The surface our binder covers has two parts: a short helix on the target, where exposed leucines sit among charged and polar side chains, and the edge of a neighboring beta sheet. The target is a cache domain-containing protein from Paenibacillus, and the binder is a nanobody. Every structure and binding outcome we will see is a computer prediction, not a measurement.

Here is the target: MKIDAYGRLFEQELLLNDMTYGLGVFFAKDAYEPGVTYRSQYVHRDGGQIRQTTEYDDPQYNYLTQPWYTEAVKRGKELNFKEPFYDTKMKVNMITISTGVSDTLNQVVSRFRV

And here is the starting nanobody: QVQLVESGGGSVQAGGSLRLSCAASGSTFGIRLMGWYRQAPGKQRELVAAILSSGTTKYADFVKGRFTISRDNAKNTVYLQMNSLKPEDTAVYYCKAIQLINREEWILQEYWGQGTQVTVSS

Predicted complex (target, then binder):
């Protein structure tokens, strides 16, 4: 599935579900395109707006090493429930629920603001 | 800028029906969702029903087939047909719209109406 299609699906989900703060897909290294380390699409609320961003692709953030990603990878296609933590990109505390979408360790992430 | 005006609220006996209307005006291009929320005294505002520009609908579980959302695109108006009303449906009903305001940055803005009172007597 192309990353633009994920963005459209996530927008629709946030339009219909007020409790969901954000939805994103976070590809494993080289999984979306060879030679690309960080590739993601994240759709989230910002006050009275819904926005789409790739700011998690920042190498200094390095989502591949974040506990919400690495703990989810260990669970594979099982749901992973990350306890609340402060997210430095969104600048809020979040509950993160994630799962793998394939054997390539790609992660689909649901997030809820605490 | 979108303005939302609700109408059709009022008082009705349990088992009765009401039809709410919400007309959107102003710069209405790019509206992606219109819907209805309600808030009873001492409770948080909750979704009742929503309809996307695609026609996809969503209903809260408590609706259980009693309400139907519909849209007239020519009039930029959404309707909520409320049947088999119960006293627990008593609330202020708010119209919501969400508009794509920046296609390049993918920014969607929400708007709210002022609300219309629905009162259901036993």

We number each chain sequentially, without antibody numbering. At the start, the binder's L33, L52 and I98 gather around the target's L15, with L52 also reaching Q12 and L16. The binder's R32 and K96 form salt bridges with the target's E11 and D18, while CDR3 residues 106 to 110 run along the target's G48 to Q52. This design is our first lead.

## Variant 1: K58N+W106Y

With K58N+W106Y, predicted association with the target is on par with the current lead. In CDR2, asparagine still touches the target's L16 but loses lysine's hydrogen bonds to N17 and the L16 backbone. In CDR3, tyrosine keeps tryptophan's contact with the target's Q52 and adds a hydrogen bond to E11. Loss and gain may cancel, and the lead stays.

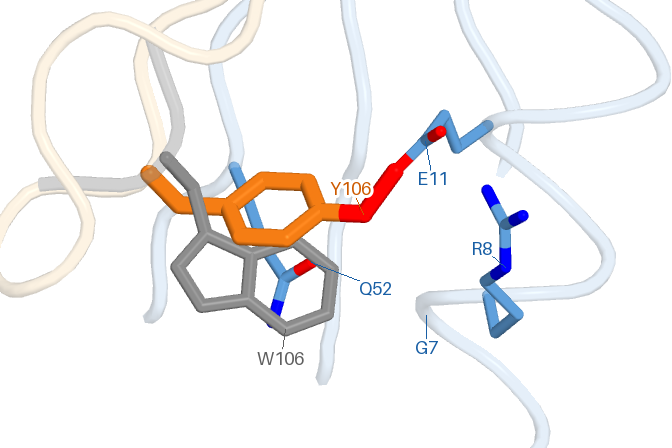
W106Y near the target's R8, E11 and Q52, with the old side chain gray, the new one orange and target residues blue. The close-ups each come from a single predicted structure, whose polar contacts are dashed; the text counts only contacts that most of the models share.

## Variant 2: K58R+W106Y

K58R+W106Y is predicted to enhance affinity. Y106 again bonds to the target's E11, and now also pairs with Q52 backbone to backbone. Arginine keeps the bond to the target's L16 backbone that asparagine loses. Only position 58 differs from the previous variant, so arginine is favored over asparagine, plausibly for its reach. Both mutations carry forward.

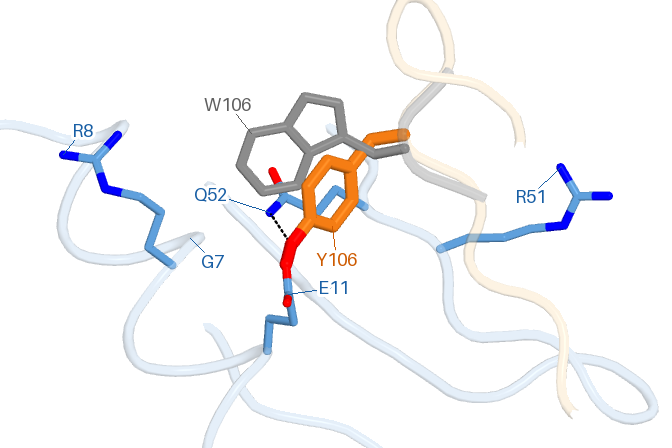
W106Y beside the target's E11, R51 and Q52.

## Variant 3: F29S+I98T

The F29S+I98T variant is predicted to be a weaker binder than the current lead. F29, in CDR1, has no steady target contact, while I98, in CDR3, rests against the target's L15. The model cannot place this variant reliably, so either a disturbed CDR1 or a smaller contact with L15 could be responsible.

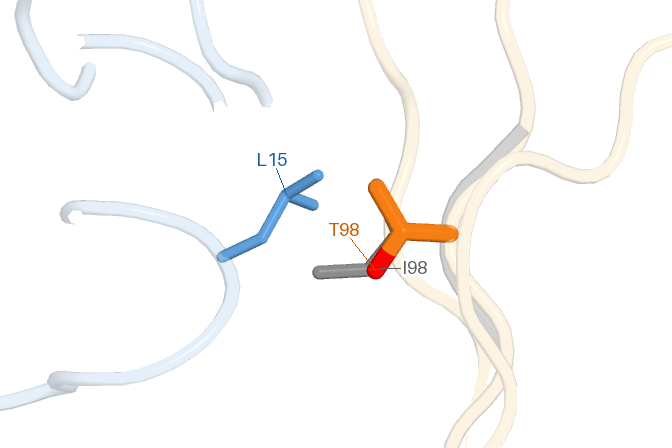
I98T and the target's L15.

## Variant 4: L33F+R58G

With L33F+R58G installed, we expect a far inferior binder. No dependable complex emerges, so we reason from the lead. Phenylalanine may crowd the target's L15, and glycine removes the side chain that lies against L16 and bonds to its backbone.

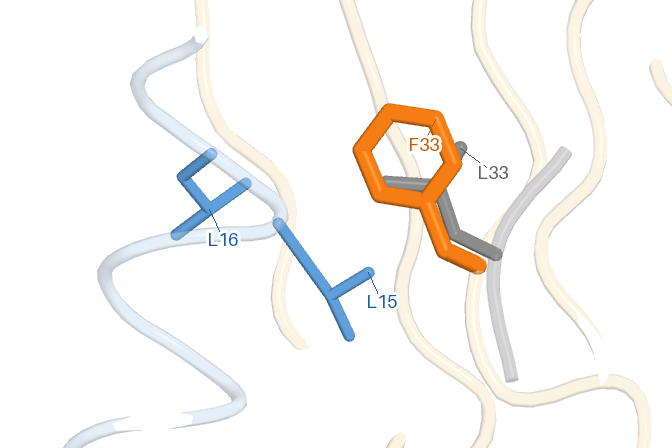
L33F beside the target's L15 and L16.

## Variant 5: L33V+L52I

If we make L33V+L52I, modelled binding is severely compromised, and the binder's placement becomes uncertain. In the lead, both leucines touch the target's L15, and L52 in CDR2 also covers Q12 and L16. Valine and isoleucine remain hydrophobic but branch closer to the backbone, so shape may matter here.

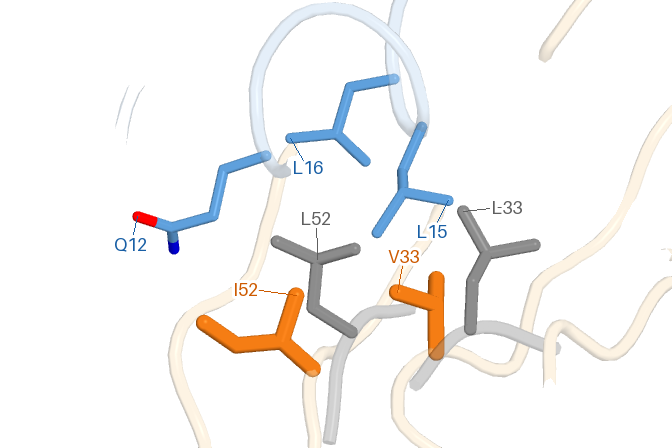
L33V+L52I near the target's Q12, L15 and L16.

## Variant 6: L33G+I98T+N102D

L33G+I98T+N102D shifts predicted binding very favorably. G33 only grazes the target's L15, T98 keeps contact with it, and position 102 stays clear of the target. Elsewhere, the binder's A50 meets the target's L16, and R58 trades its backbone bond for a salt bridge with E13.

There are costs: the binder's Y37 and K96 lose their bonds to the target's D18, and K96 sits near the like-charged R45. Removing bulk may let the helix settle differently, but no single mutation can take the credit. Notice that I98T fares quite differently alongside F29S. All three mutations join the lead.

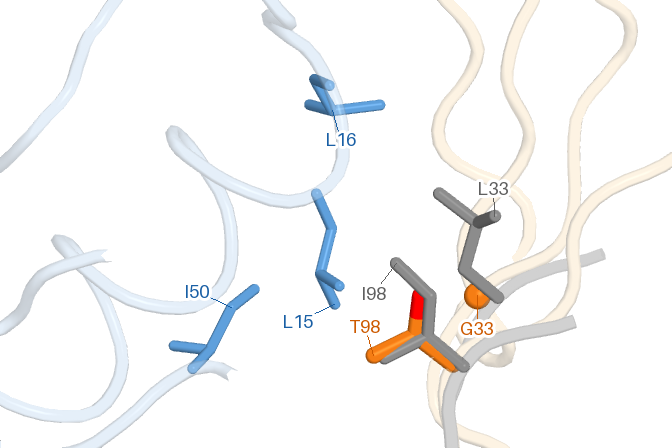
L33G+I98T with the target's L15, L16 and I50.

## Variant 7: E105L+Y106F

For the binder carrying E105L+Y106F, predicted association is disfavored relative to the current lead. Position 105 merely brushes the target's Q52 either way. Phenylalanine adds contact with the target's V43 and R51 but lacks the hydroxyl that bonds to E11. That polar bond may be worth more than the extra packing.

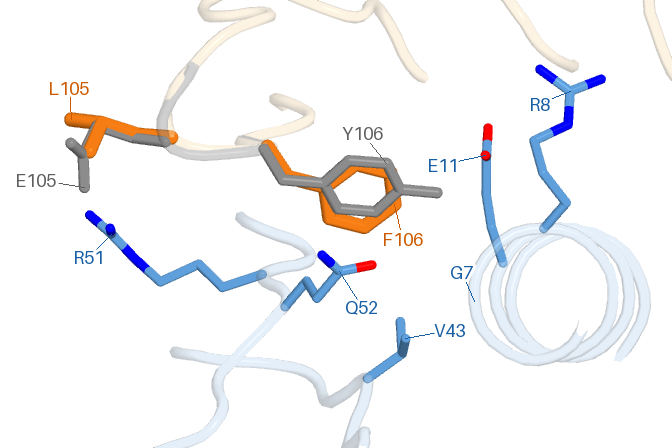
E105L+Y106F among the target's E11, V43, R51 and Q52.

## Variant 8: R58Y+L108F

R58Y+L108F sharply reduces predicted affinity and leaves the binding geometry unresolved. Tyrosine cannot reproduce arginine's salt bridge with the target's E13. Phenylalanine enlarges a CDR3 side chain lying against the target's E11 and I50. This pair alone cannot tell us which change matters.

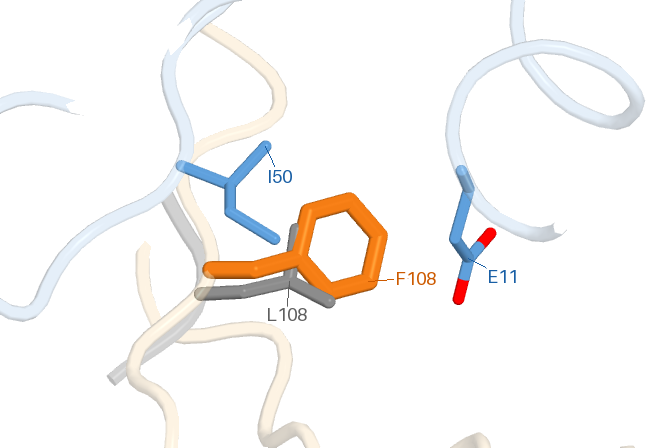
L108F beside the target's E11 and I50.

## Variant 9: L52P+T98N

The L52P+T98N variant is computed to be a much weaker binder, with no trustworthy docking. Proline shortens the side chain spanning the target's Q12, L15 and L16 and may distort CDR2. Asparagine puts a more polar group against L15. Both could spoil the cover over the helix.

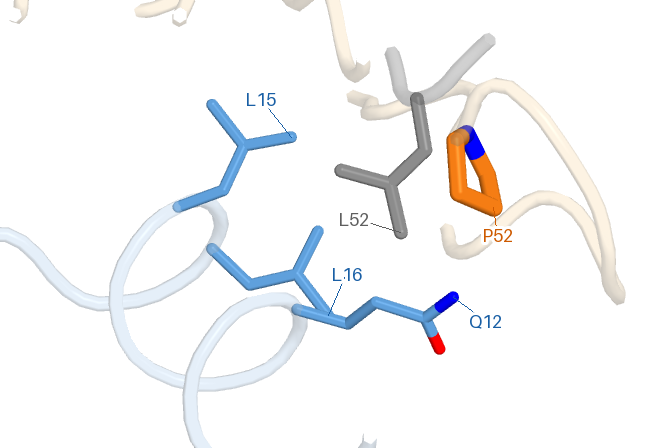
L52P facing the target's Q12, L15 and L16.

## Variant 10: Y106R+L108F

With Y106R+L108F installed, the model predicts a superior binder. R106 forms a salt bridge with the target's E11 and still touches Q52, though it lies against the like-charged R8. Meanwhile, the binder's R32 gives up its own bridge to E11, and I107 loses the target's Q49.

F108 retains leucine's contacts and the backbone bond to the target's I50, and also reaches L15, linking strand and helix. So phenylalanine can fit here, which casts suspicion on R58Y in variant 8. Both mutations carry forward.

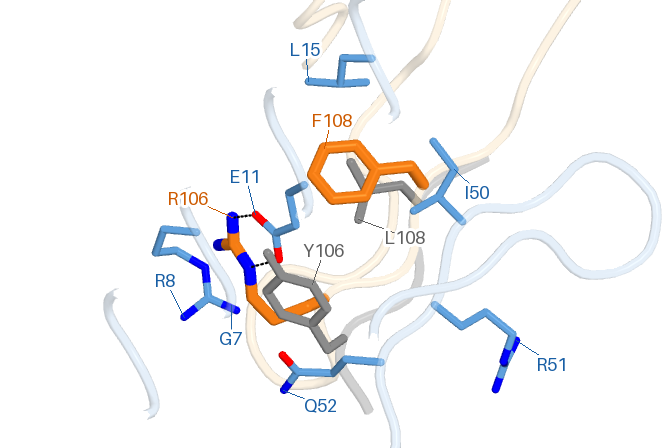
Y106R+L108F against the target's R8, E11, L15, I50 and Q52.

## Variant 11: R58F+F108V+E110Q

If we make R58F+F108V+E110Q, predicted binding is badly compromised, and no convincing arrangement is found. In the lead, R58 and E110 form salt bridges with the target's E13 and R45, respectively, and both replacements are neutral. Valine is also probably too short to span the target's I50 and L15.

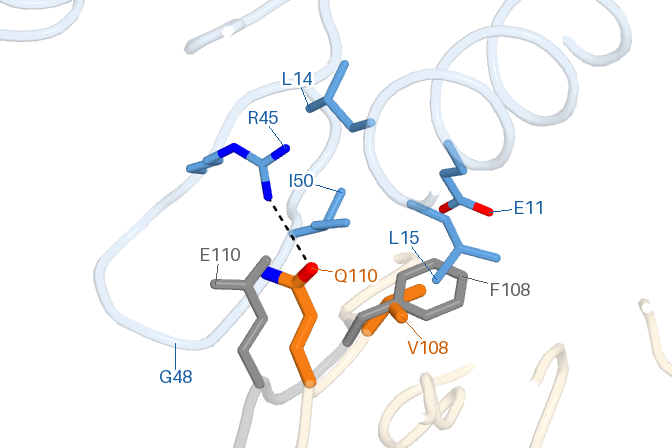
F108V+E110Q near the target's E11, L15, R45 and I50.

## Variant 12: L52S+T98Y+F108S

L52S+T98Y+F108S shifts modelled binding very unfavorably. S52 touches only the target's Q12, abandoning both leucines. S108 bonds to the target's E11 and keeps the I50 backbone bond, but loses the ring's packing. Y98 reaches the target's L15, I50 and R45.

The binder's R32 and Y37 recover their bonds to the target's E11 and D18, while R106 loses E11. The added polar bonds apparently cannot make up for that loss and the missing hydrophobic cover.

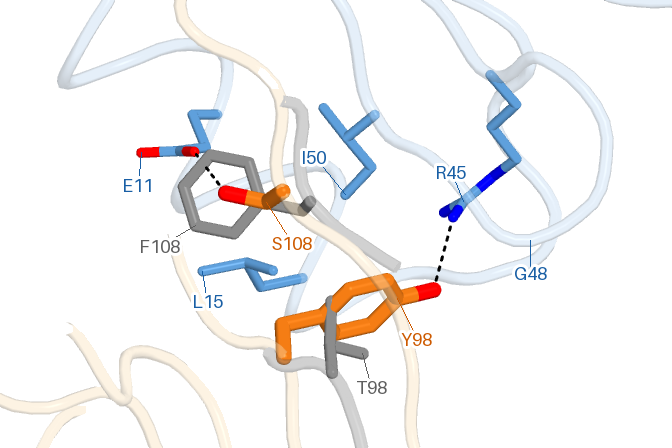
T98Y+F108S with the target's E11, L15, R45 and I50.

## Variant 13: E105G+R106A

For E105G+R106A, predicted association is strongly disfavored relative to the current lead, and the pose is uncertain. E105 hardly meets the target, though glycine could loosen CDR3. The more direct explanation is that alanine has neither the charge nor the length to engage the target's E11.

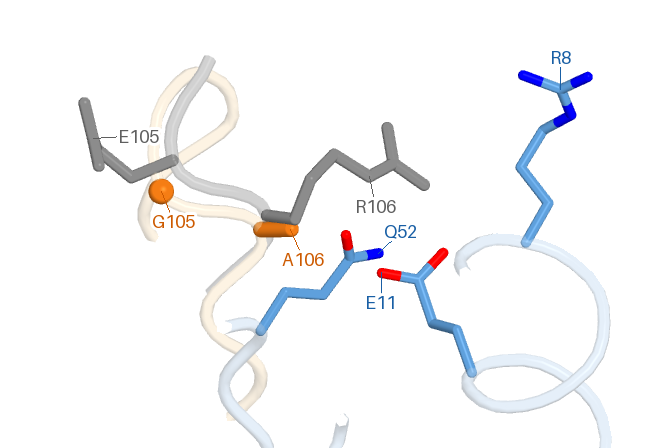
E105G+R106A near the target's R8, E11 and Q52.

## Variant 14: I107T+F108W

I107T+F108W greatly reduces computed affinity. The binder moves to a different pose, where neither new residue holds a steady contact and E110 leaves the target's G48. Threonine offers the target's R51 less nonpolar surface than isoleucine, and tryptophan may be too large between helix and strand.

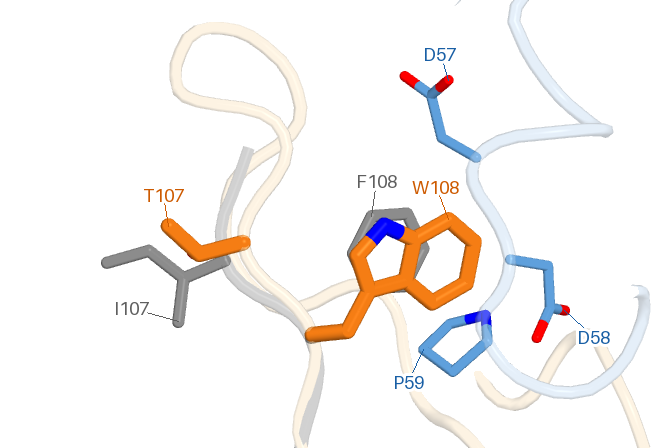
I107T+F108W, with the old binder laid onto the new pose, near the target's D57, D58 and P59.

## Variant 15: T56L+I107R+F108Y

The T56L+I107R+F108Y variant is predicted to be a weaker binder than the current lead. In CDR2, T56 only skims the target's L16, whereas leucine rests on Q12. R107 keeps contact with the target's R51 and bonds to Q49, and Y108 keeps phenylalanine's contacts and bonds to E11. These gains do not explain the outcome, though burying a hydroxyl or putting arginine beside arginine could carry a cost.

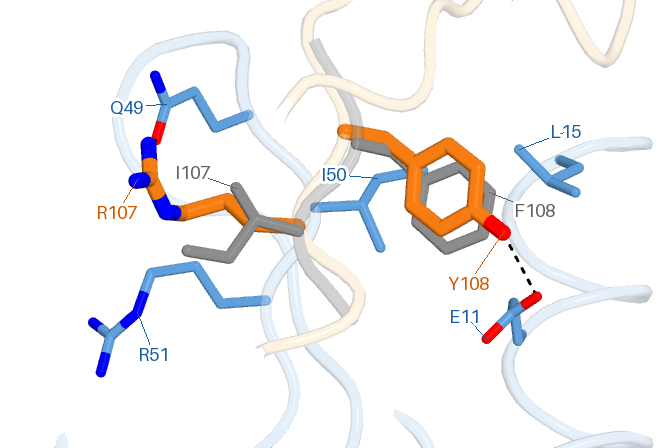
I107R+F108Y beside the target's E11, L15, Q49, I50 and R51.

## Variant 16: Q99E+R106L

With Q99E+R106L installed, the prediction is a far inferior binder that cannot be positioned with confidence. Q99, in CDR3, has no steady target contact in the lead. Leucine at 106 offers bulk but no polar partner for the target's E11, which may be the larger problem.

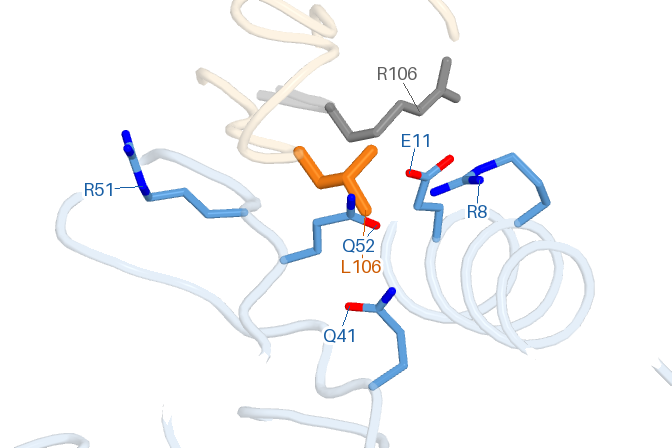
R106L, laid onto the earlier design's pose, near the target's R8, E11 and Q52.

## Variant 17: A50M+I101R+I107G

If we make A50M+I101R+I107G, computed binding is heavily compromised, without a reliable structure to inspect. Methionine may overfill the spot where A50, in CDR2, meets the target's L16. Arginine replaces a residue that scarcely reaches the target's Q49, and glycine removes the side chain resting on R51.

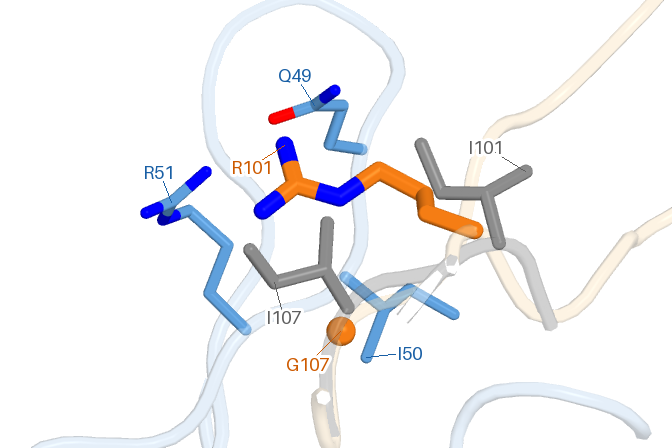
I101R+I107G, laid onto the earlier design's pose, beside the target's Q49, I50 and R51.

## Variant 18: R106N+E110S

R106N+E110S shifts predicted binding very unfavorably, and the complex is poorly defined. Both replacements are polar, but shorter and uncharged. They give up the salt bridges to the target's E11 and R45, which plausibly secure the two ends of this stretch of CDR3.

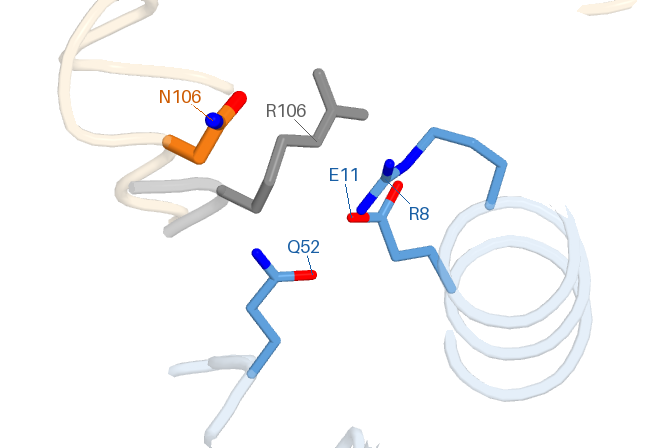
R106N, laid onto the earlier design's pose, near the target's R8, E11 and Q52.

## What this target wants

Our best design is variant 10, carrying L33G+K58R+I98T+N102D+W106R+L108F. It has a confidently modelled interface and is predicted to bind far better than the start.

Here is its sequence: QVQLVESGGGSVQAGGSLRLSCAASGSTFGIRGMGWYRQAPGKQRELVAAILSSGTTRYADFVKGRFTISRDNAKNTVYLQMNSLKPEDTAVYYCKATQLIDREERIFQEYWGQGTQVTVSS

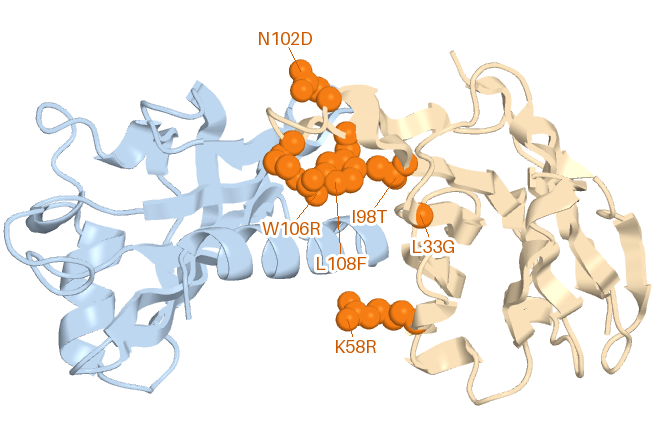
The final complex, with the target pale blue, the binder pale orange and side chains that differ from the start as orange spheres.

Over the target's L15 and L16, the predictions favor well-fitted hydrophobic cover: leucine at binder position 52, with small neighbors in G33, A50 and T98. Along the target's strand, they favor isoleucine at 107, phenylalanine at 108, and backbone bonds from binder positions 108 and 110 to the target's I50 and G48.

Around that core, they favor long, charged side chains: the binder's R58 for the target's E13, R106 for E11, and E110 for R45. Tyrosine also serves at 106, probably because it too reaches E11 with a polar group.

The predictions argue against removing those charges, replacing L52, crowding the helix, or making position 108 much smaller or larger than phenylalanine. Because the mutations come in groups, these preferences remain inferences, and extra hydrogen bonds alone do not ensure better predicted binding.